# A nanobody against a bacterial PIN domain

The starting design is a 119-residue nanobody modelled against a largely helical face of a bacterial PIN domain-containing protein. All structures and binding effects described here are computed rather than measured.

Target: MAHGTLVDSNVLLDILTEDATWQNWSADALADIAETGPVYINPIIYSEVSVRFTSIEALEDALPPDDYRRAPLPWAAAFLAGKVFVDYRRNRGAKSSTLPDFFIGAHAAVADLDLLTRDVGRYRTYFPTVTLVSPEG

Starting nanobody: DVQLVESGGGLVQAGGSLRLSCAASGFTVSDSNMYWGRQAPGKGREWVSPIYKNRGGPAYAKSVKGRFTISRDNAKNTLYLQMNNLKPEDTALYYCARRESPLLLRTYWGQGTQVTVSS

Backbone model:
Amino acid sequence: MAHGTLVDSNVLLDILTEDATWQNWSADALADIAETGPVYINPIIYSEVSVRFTSIEALEDALPPDDYRRAPLPWAAAFLAGKVFVDYRRNRGAKSSTLPDFFIGAHAAVADLDLLTRDVGRYRTYFPTVTLVSPEG
Amino acid sequence: DVQLVESGGGLVQAGGSLRLSCAASGFTVSDSNMYWGRQAPGKGREWVSPIYKNRGGPAYAKSVKGRFTISRDNAKNTLYLQMNNLKPEDTALYYCARRESPLLLRTYWGQGTQVTVSS
Repeated sequence: MAHGTLVDSNVLLDILTEDATWQNWSADALADIAETGPVYINPIIYSEVSVRFTSIEALEDALPPDDYRRAPLPWAAAFLAGKVFVDYRRNRGAKSSTLPDFFIGAHAAVADLDLLTRDVGRYRTYFPTVTLVSPEG
Repeated sequence: DVQLVESGGGLVQAGGSLRLSCAASGFTVSDSNMYWGRQAPGKGREWVSPIYKNRGGPAYAKSVKGRFTISRDNAKNTLYLQMNNLKPEDTALYYCARRESPLLLRTYWGQGTQVTVSS
């Protein structure tokens, strides 16, 4: 059975905004994971990407369900995200992360998905069981 | 119909050169991200080099950097791979590939052309 990958919003946004540094890396990495198994997004990722669109129709065309499978956020992932956020606040790490940031990592962990992302720091620290696909490998 | 037809492969001695071609039809090469890839016997596929529609610089696999050059000729709708200083390790089936849009996940593959490098 092909192993699935959850795609972090930063990868999709790199492509959508034609990021001068990252658009090509993100496009190639996305192509690579699509060749190995199913590609997933969730409502958090959808919401974060939606800020670039003025209509739902345009967003639906850019992220078609045939290409991007829409996985609901599991209740277990929501709970895990909350517990990890408490640990994050207690450890006094960089305070730039908010609770929604942990939902994506928690989803990948609970559903046993790889995670394609440019931003590895928080995921490596707080979701160490998740296999990351990232610029560092 | 989208078609990619590779040519230019063959047998060459180590240190030699080959130029591979990928003739494209059914789309315009300059409007897509285009790729060369290869598959050596008993190994998985390996990306060799992309060339991007947005004219970002191409990237090369570490094993070929400095020896291979990807290019395209828009008038002929053709993608090229110039391979210099060939090594036995470069022996593989070489194929081109196309992605129409960077967010759409479909990849179109050519049939491939065999390159064999003798020592």

Numbering runs sequentially along each chain and follows no antibody scheme. In CDR3, P102 to L105 lie across a mostly hydrophobic patch that includes target I15, L16, L30 and Y68. Y35 of CDR1 and Y52 of CDR2 converge on target D28, while the nanobody's W47, T107 and W109 follow an acidic stripe onward to target D32 and E35. Each round edits the best design so far, called the parent.

## Along the acidic helix

Round 1 tests Y52F, and the predicted verdict is strongly detrimental. In the parent, Y52 rests against target N24 and D28 and hydrogen-bonds to D28. Phenylalanine keeps the ring but lacks the hydroxyl, which suggests that this bond matters here, although the variant yields no reliable pose to check.

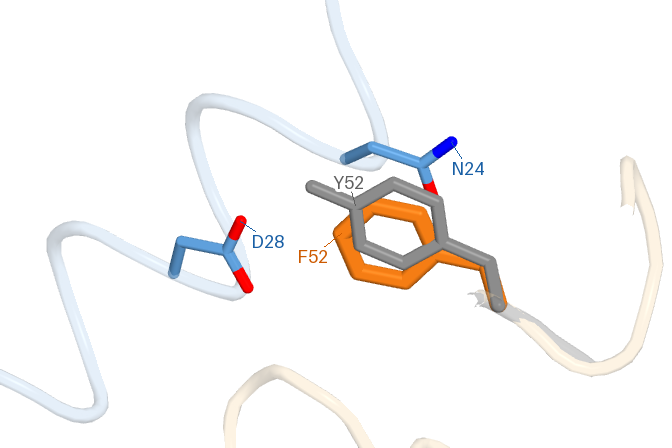
Y52F laid onto the parent's pose near target N24 and D28, with the old side chain gray, the new one orange and target residues blue. The close-ups each come from a single predicted structure, whose polar contacts are dashed; the discussion ignores those that don't recur across predictions.

The Y52L variant of round 2 probably binds far less strongly, according to the prediction. Leucine gives up both the aromatic ring and the donor for target D28, and again the complex cannot be placed with confidence. A purely hydrophobic side chain seems ill suited to this polar spot.

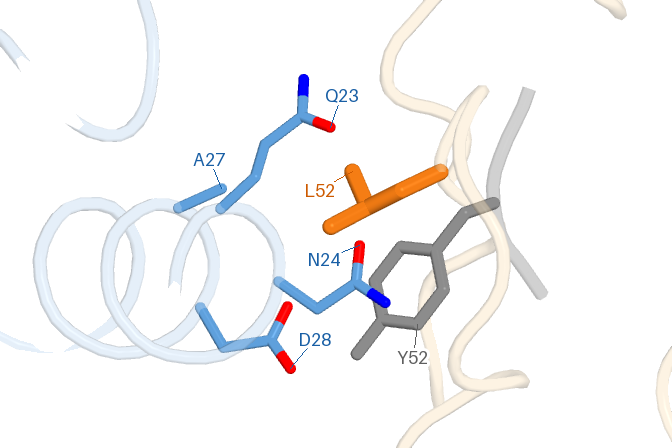
Y52L beside target Q23, N24, A27 and D28.

In round 3, predicted binding after T107R is far worse than the parent's. This CDR3 threonine hydrogen-bonds to target E35. Arginine might seem a natural partner for glutamate, but it may be too long for the space; with no dependable pose, that remains a guess. The starting design stays the parent.

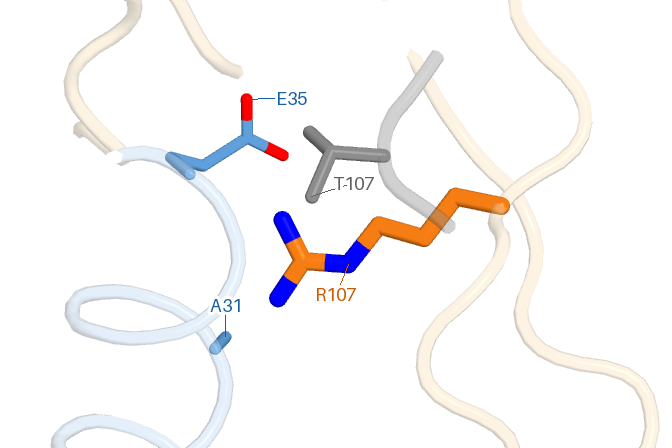
T107R near target A31 and E35.

## CDR3 and the hydrophobic patch

Round 4 brings L103I, which our model estimates boosts binding. The leucine contacts target I15 and L16 and makes a backbone hydrogen bond to target Y68. Isoleucine preserves these and also reaches target L12 and L63, so its branching appears to fit the patch better. Elsewhere, framework W47 gains contact with target E35. The edit is carried forward.

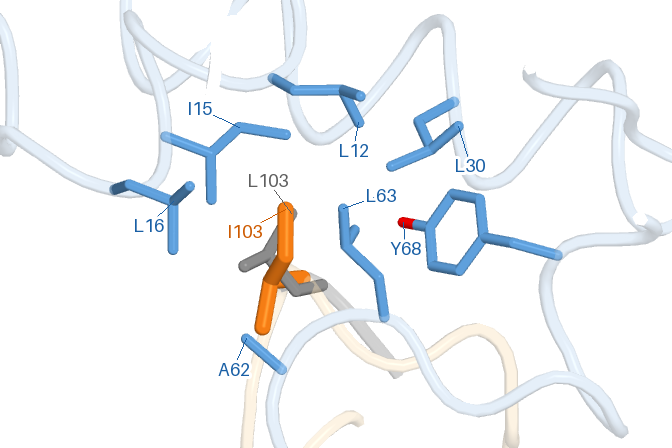
L103I among target L12, I15, L16, L63 and Y68.

The same substitution next door, L104I in round 5, is predicted to reduce affinity sharply. L104 leans on target P64, and the variant has no trustworthy pose. Branching close to the backbone may be awkward in this parent's loop, but the contacts do not settle it.

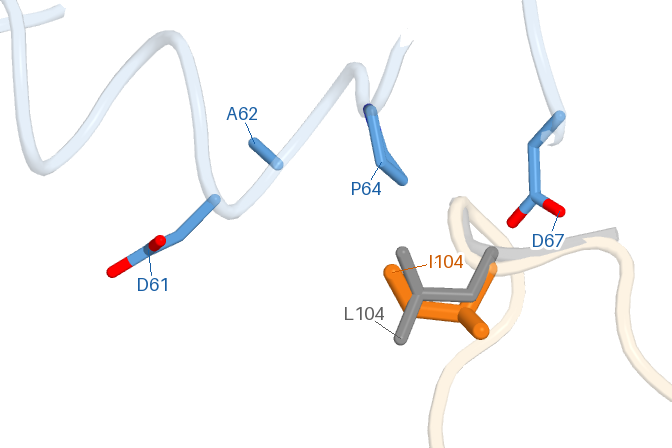
L104I near target D61, A62, P64 and D67.

For R99G in round 6, the computed change in binding is a large decrease. The arginine lies against target A31. Glycine removes that packing and adds flexibility at the base of CDR3, either of which could explain why no convincing complex emerges.

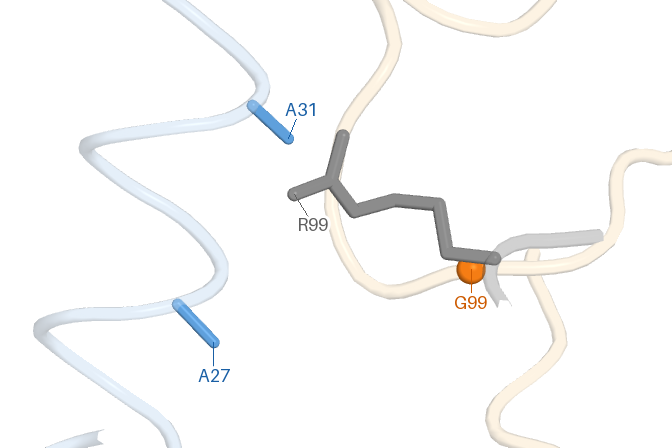
R99G laid onto the parent's pose, beside target A27 and A31.

## Around target D28 and P64

Round 7 tests Y52R, and the predicted verdict is detrimental. Arginine keeps the packing against target N24, adds a hydrogen bond to it and forms a salt bridge with target D28. However, nanobody Y35 loses its hydrogen bond to D28, and nanobody R55 its backbone bond to N24. The new pairing seems not to repay the disruption of its neighbours.

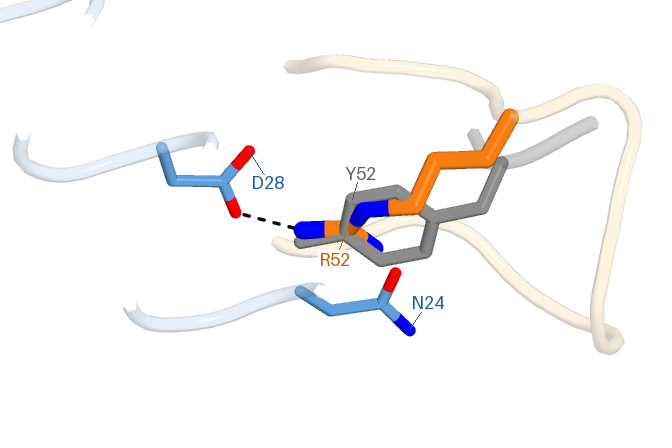
Y52R with target N24 and D28.

The L104F variant of round 8 is expected to bind far less strongly. A rigid ring replaces the leucine against target P64, and the model finds no convincing placement. Together with round 5, this suggests that the position is sensitive to shape in this parent, and that hydrophobicity alone is insufficient.

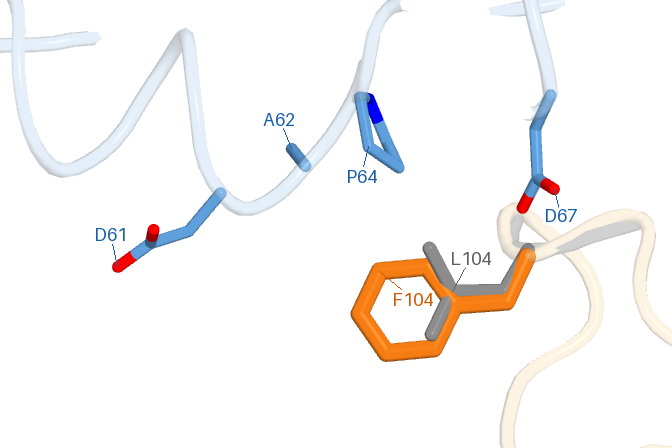
L104F near target D61, A62, P64 and D67.

In round 9, predicted binding after N33Y is far better than the parent's. The CDR1 asparagine only grazes target A27, whereas tyrosine covers target A27 and A31 and hydrogen-bonds to D28. Alanines leave room on a helix surface, and tyrosine plausibly fills it while offering a hydroxyl to the nearby acid.

The surroundings rearrange as well. Nanobody Y35 moves its hydrogen bond from target D28 to E35, and both it and framework R45 pack against that glutamate. Nanobody Y52 gives up its contact with target N24 and its bond to D28, so that bond appears dispensable once Y33 supplies one. N33Y joins L103I in the parent.

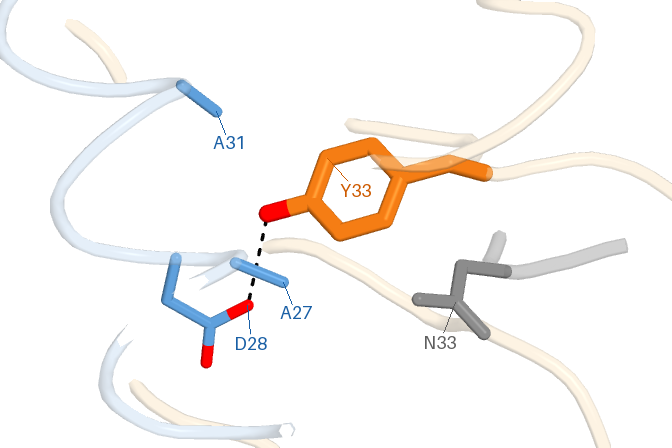
N33Y with target A27, D28 and A31.

Round 10 combines A59P and L104I, and our model estimates that the pair improves binding. In CDR2, proline settles against target D28, which alanine scarcely reaches. I104 loses the leucine's packing against target P64 and only brushes target D61 and A62. Nanobody Y33, I103 and L105 also lose contact with target A27, L63 and A34, respectively.

These contacts do not readily explain the gain. It is tempting to credit proline, since L104I fares badly in round 5, but the parent has since acquired Y33 and A59P is not tested alone. Both edits are carried forward.

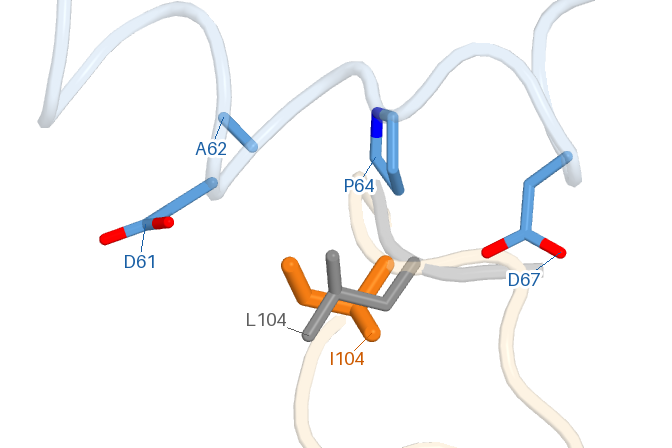
L104I, one of the paired edits, near target D61, A62, P64 and D67.

## Across the CDR loops

In round 11, the substitutions Y33K and R106Y together are predicted to reduce affinity greatly. Lysine removes the ring against target A31 and the hydroxyl bonded to target D28, while tyrosine replaces a CDR3 arginine that only skims target D67. Losing Y33 is a plausible cause, but there is no reliable pose, and the two effects cannot be separated.

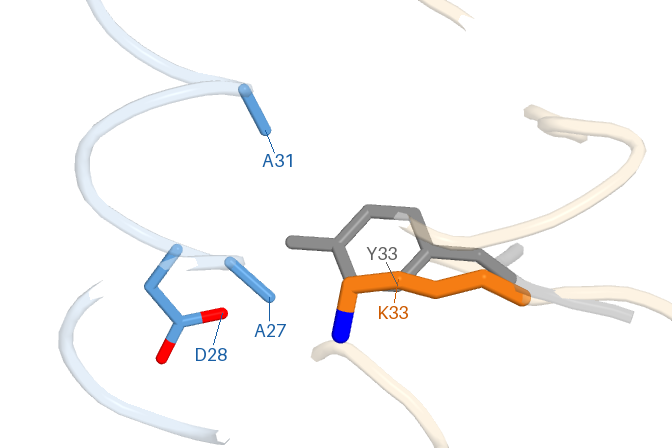
Y33K near target A27, D28 and A31.

For the reversion I103L in round 12, the computed change in binding is a decrease. Leucine retains target I15, L16 and the backbone bond to Y68, but trades target L12 for L63. This agrees with round 4 and points to the L12 contact as a likely source of isoleucine's advantage.

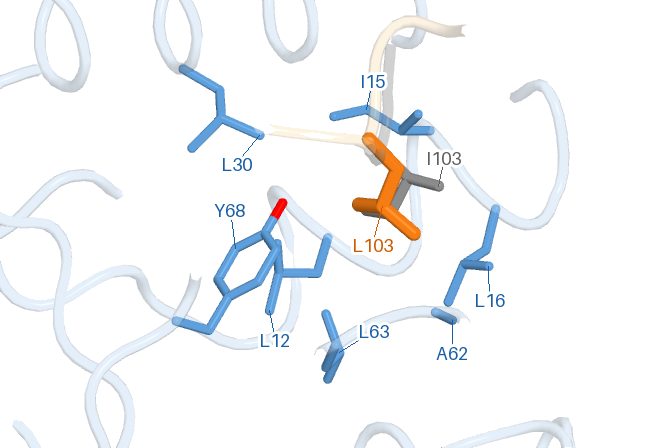
I103L among target L12, I15, L16, L63 and Y68.

Round 13 tests P50E, and the predicted verdict is strongly detrimental. This CDR2 proline sits just within reach of target D28. Glutamate would bring a negative charge toward that acid and release a backbone constraint. Either could hurt, though the variant's placement is too uncertain to tell.

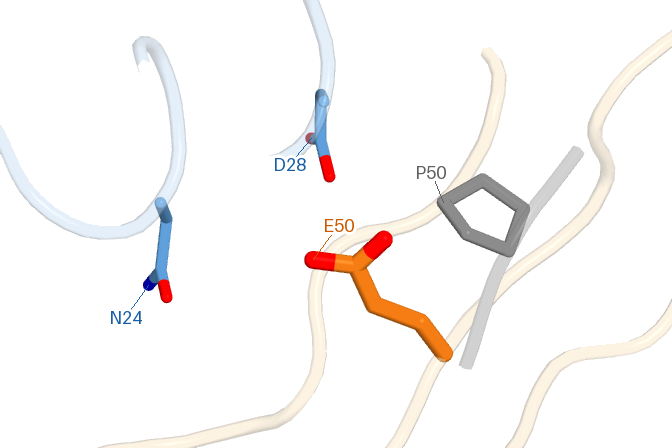
P50E near target N24 and D28.

The round 14 variant, carrying P59T and L105E, is expected to bind far less strongly. In the parent, P59 meets target D28 and L105 nestles among target L30, V39, D67 and Y68. No dependable complex results. A carboxylate would probably be costly in that largely nonpolar site, especially beside an aspartate, but losing the proline may contribute too.

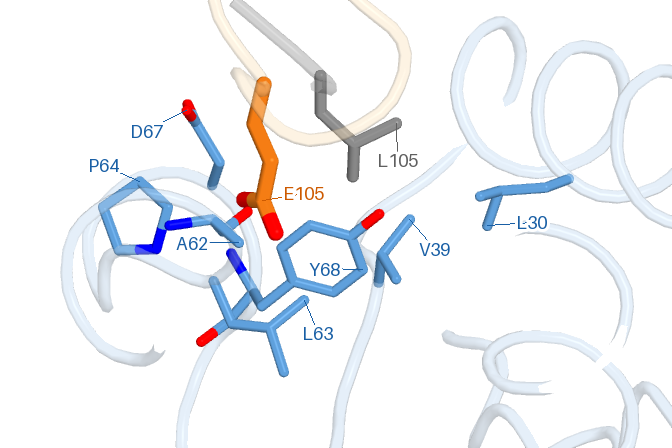
L105E laid onto the parent's pose, among target L30, V39, D67 and Y68.

In round 15, predicted binding after I103Y is worse than the parent's. Tyrosine keeps target I15, L16 and the backbone bond to Y68, but touches target A62 in place of L12. A new salt bridge from nanobody R99 to target E35 does not make up the difference. As with leucine, missing L12 may be what counts.

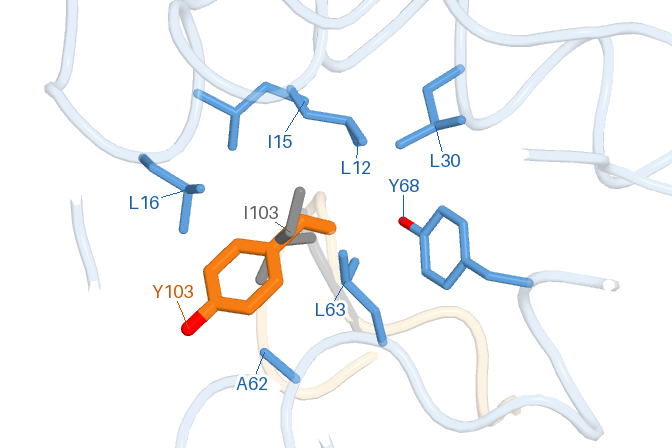
I103Y among target L12, I15, L16, A62 and Y68.

Round 16 brings Y33R, which our model estimates greatly diminishes binding. Arginine forms a salt bridge with target D28 and a hydrogen bond to N24, but abandons the tyrosine's packing against target A31. Nanobody Y35 loses its hold on target E35, and W47 its contact with D28, although nanobody Y52 gains contact with D28, and T107 and W109 with E35. As at position 52, complementary charge seems a poor exchange for a well-seated tyrosine.

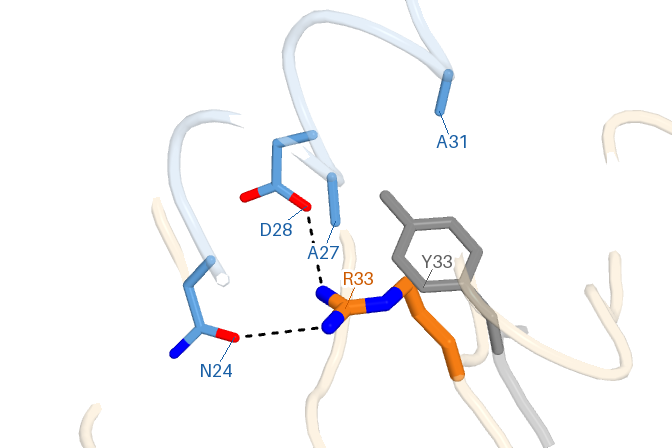
Y33R with target N24, A27, D28 and A31.

In round 17, the substitutions P59R and L105A together are predicted to reduce affinity sharply. A long, flexible arginine replaces the proline against target D28, and alanine is probably too short to fill the leucine's place by target L30, V39 and Y68. The pose is unreliable, and neither edit can be blamed alone.

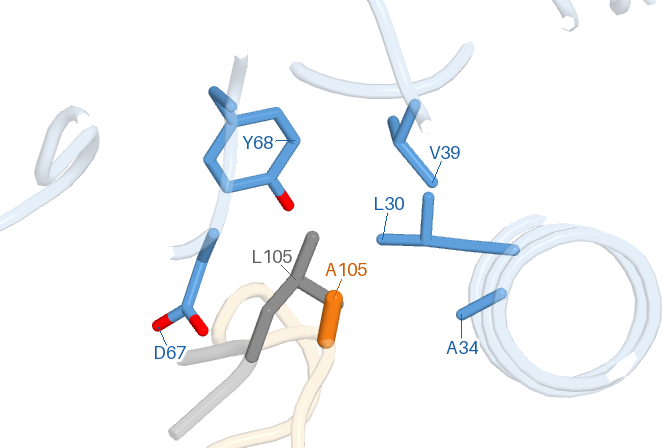
L105A among target L30, A34, V39, D67 and Y68.

## The whole interface

The best design is that of round 10, carrying N33Y, A59P, L103I and L104I. It is predicted to bind far better than the start, and its interface is modelled with confidence.

Final nanobody: DVQLVESGGGLVQAGGSLRLSCAASGFTVSDSYMYWGRQAPGKGREWVSPIYKNRGGPPYAKSVKGRFTISRDNAKNTLYLQMNNLKPEDTALYYCARRESPIILRTYWGQGTQVTVSS

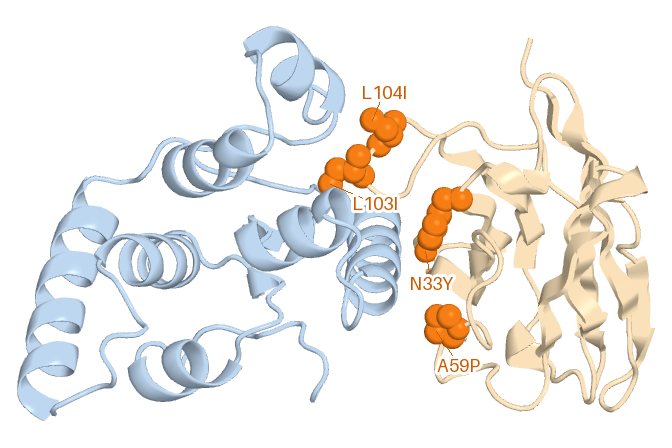
The final complex, with the target pale blue, the nanobody pale orange and side chains that differ from the start as orange spheres.

Along the target's acidic helix, the predictions favor side chains that combine packing with hydrogen bonding. Tyrosine at nanobody position 33 covers target A31 and bonds to D28, while the nanobody's Y35, R45 and Y95 gather around target E35. Framework W47 lies along the helix, and R55 and P59 of CDR2 meet target D28. Tyrosine is also preferred at 52, although its alternatives are tested only before Y33 arrives.

On the hydrophobic patch, they favor aliphatic CDR3 side chains of the appropriate shape. Isoleucine at 103 reaches target L12 while keeping the backbone bond to Y68. Leucine at 105 sits against target L30 and V39, though the case for it rests on paired edits. The preference at 104 depends on the rest of the design.

The predictions argue against stripping away packing side chains such as the nanobody's R99, and against placing acids near the target's own. Nor do they reward adding arginine simply because the surface is acidic: at nanobody positions 33, 52 and 107, it ranks below the neutral, hydroxyl-bearing residue it replaces.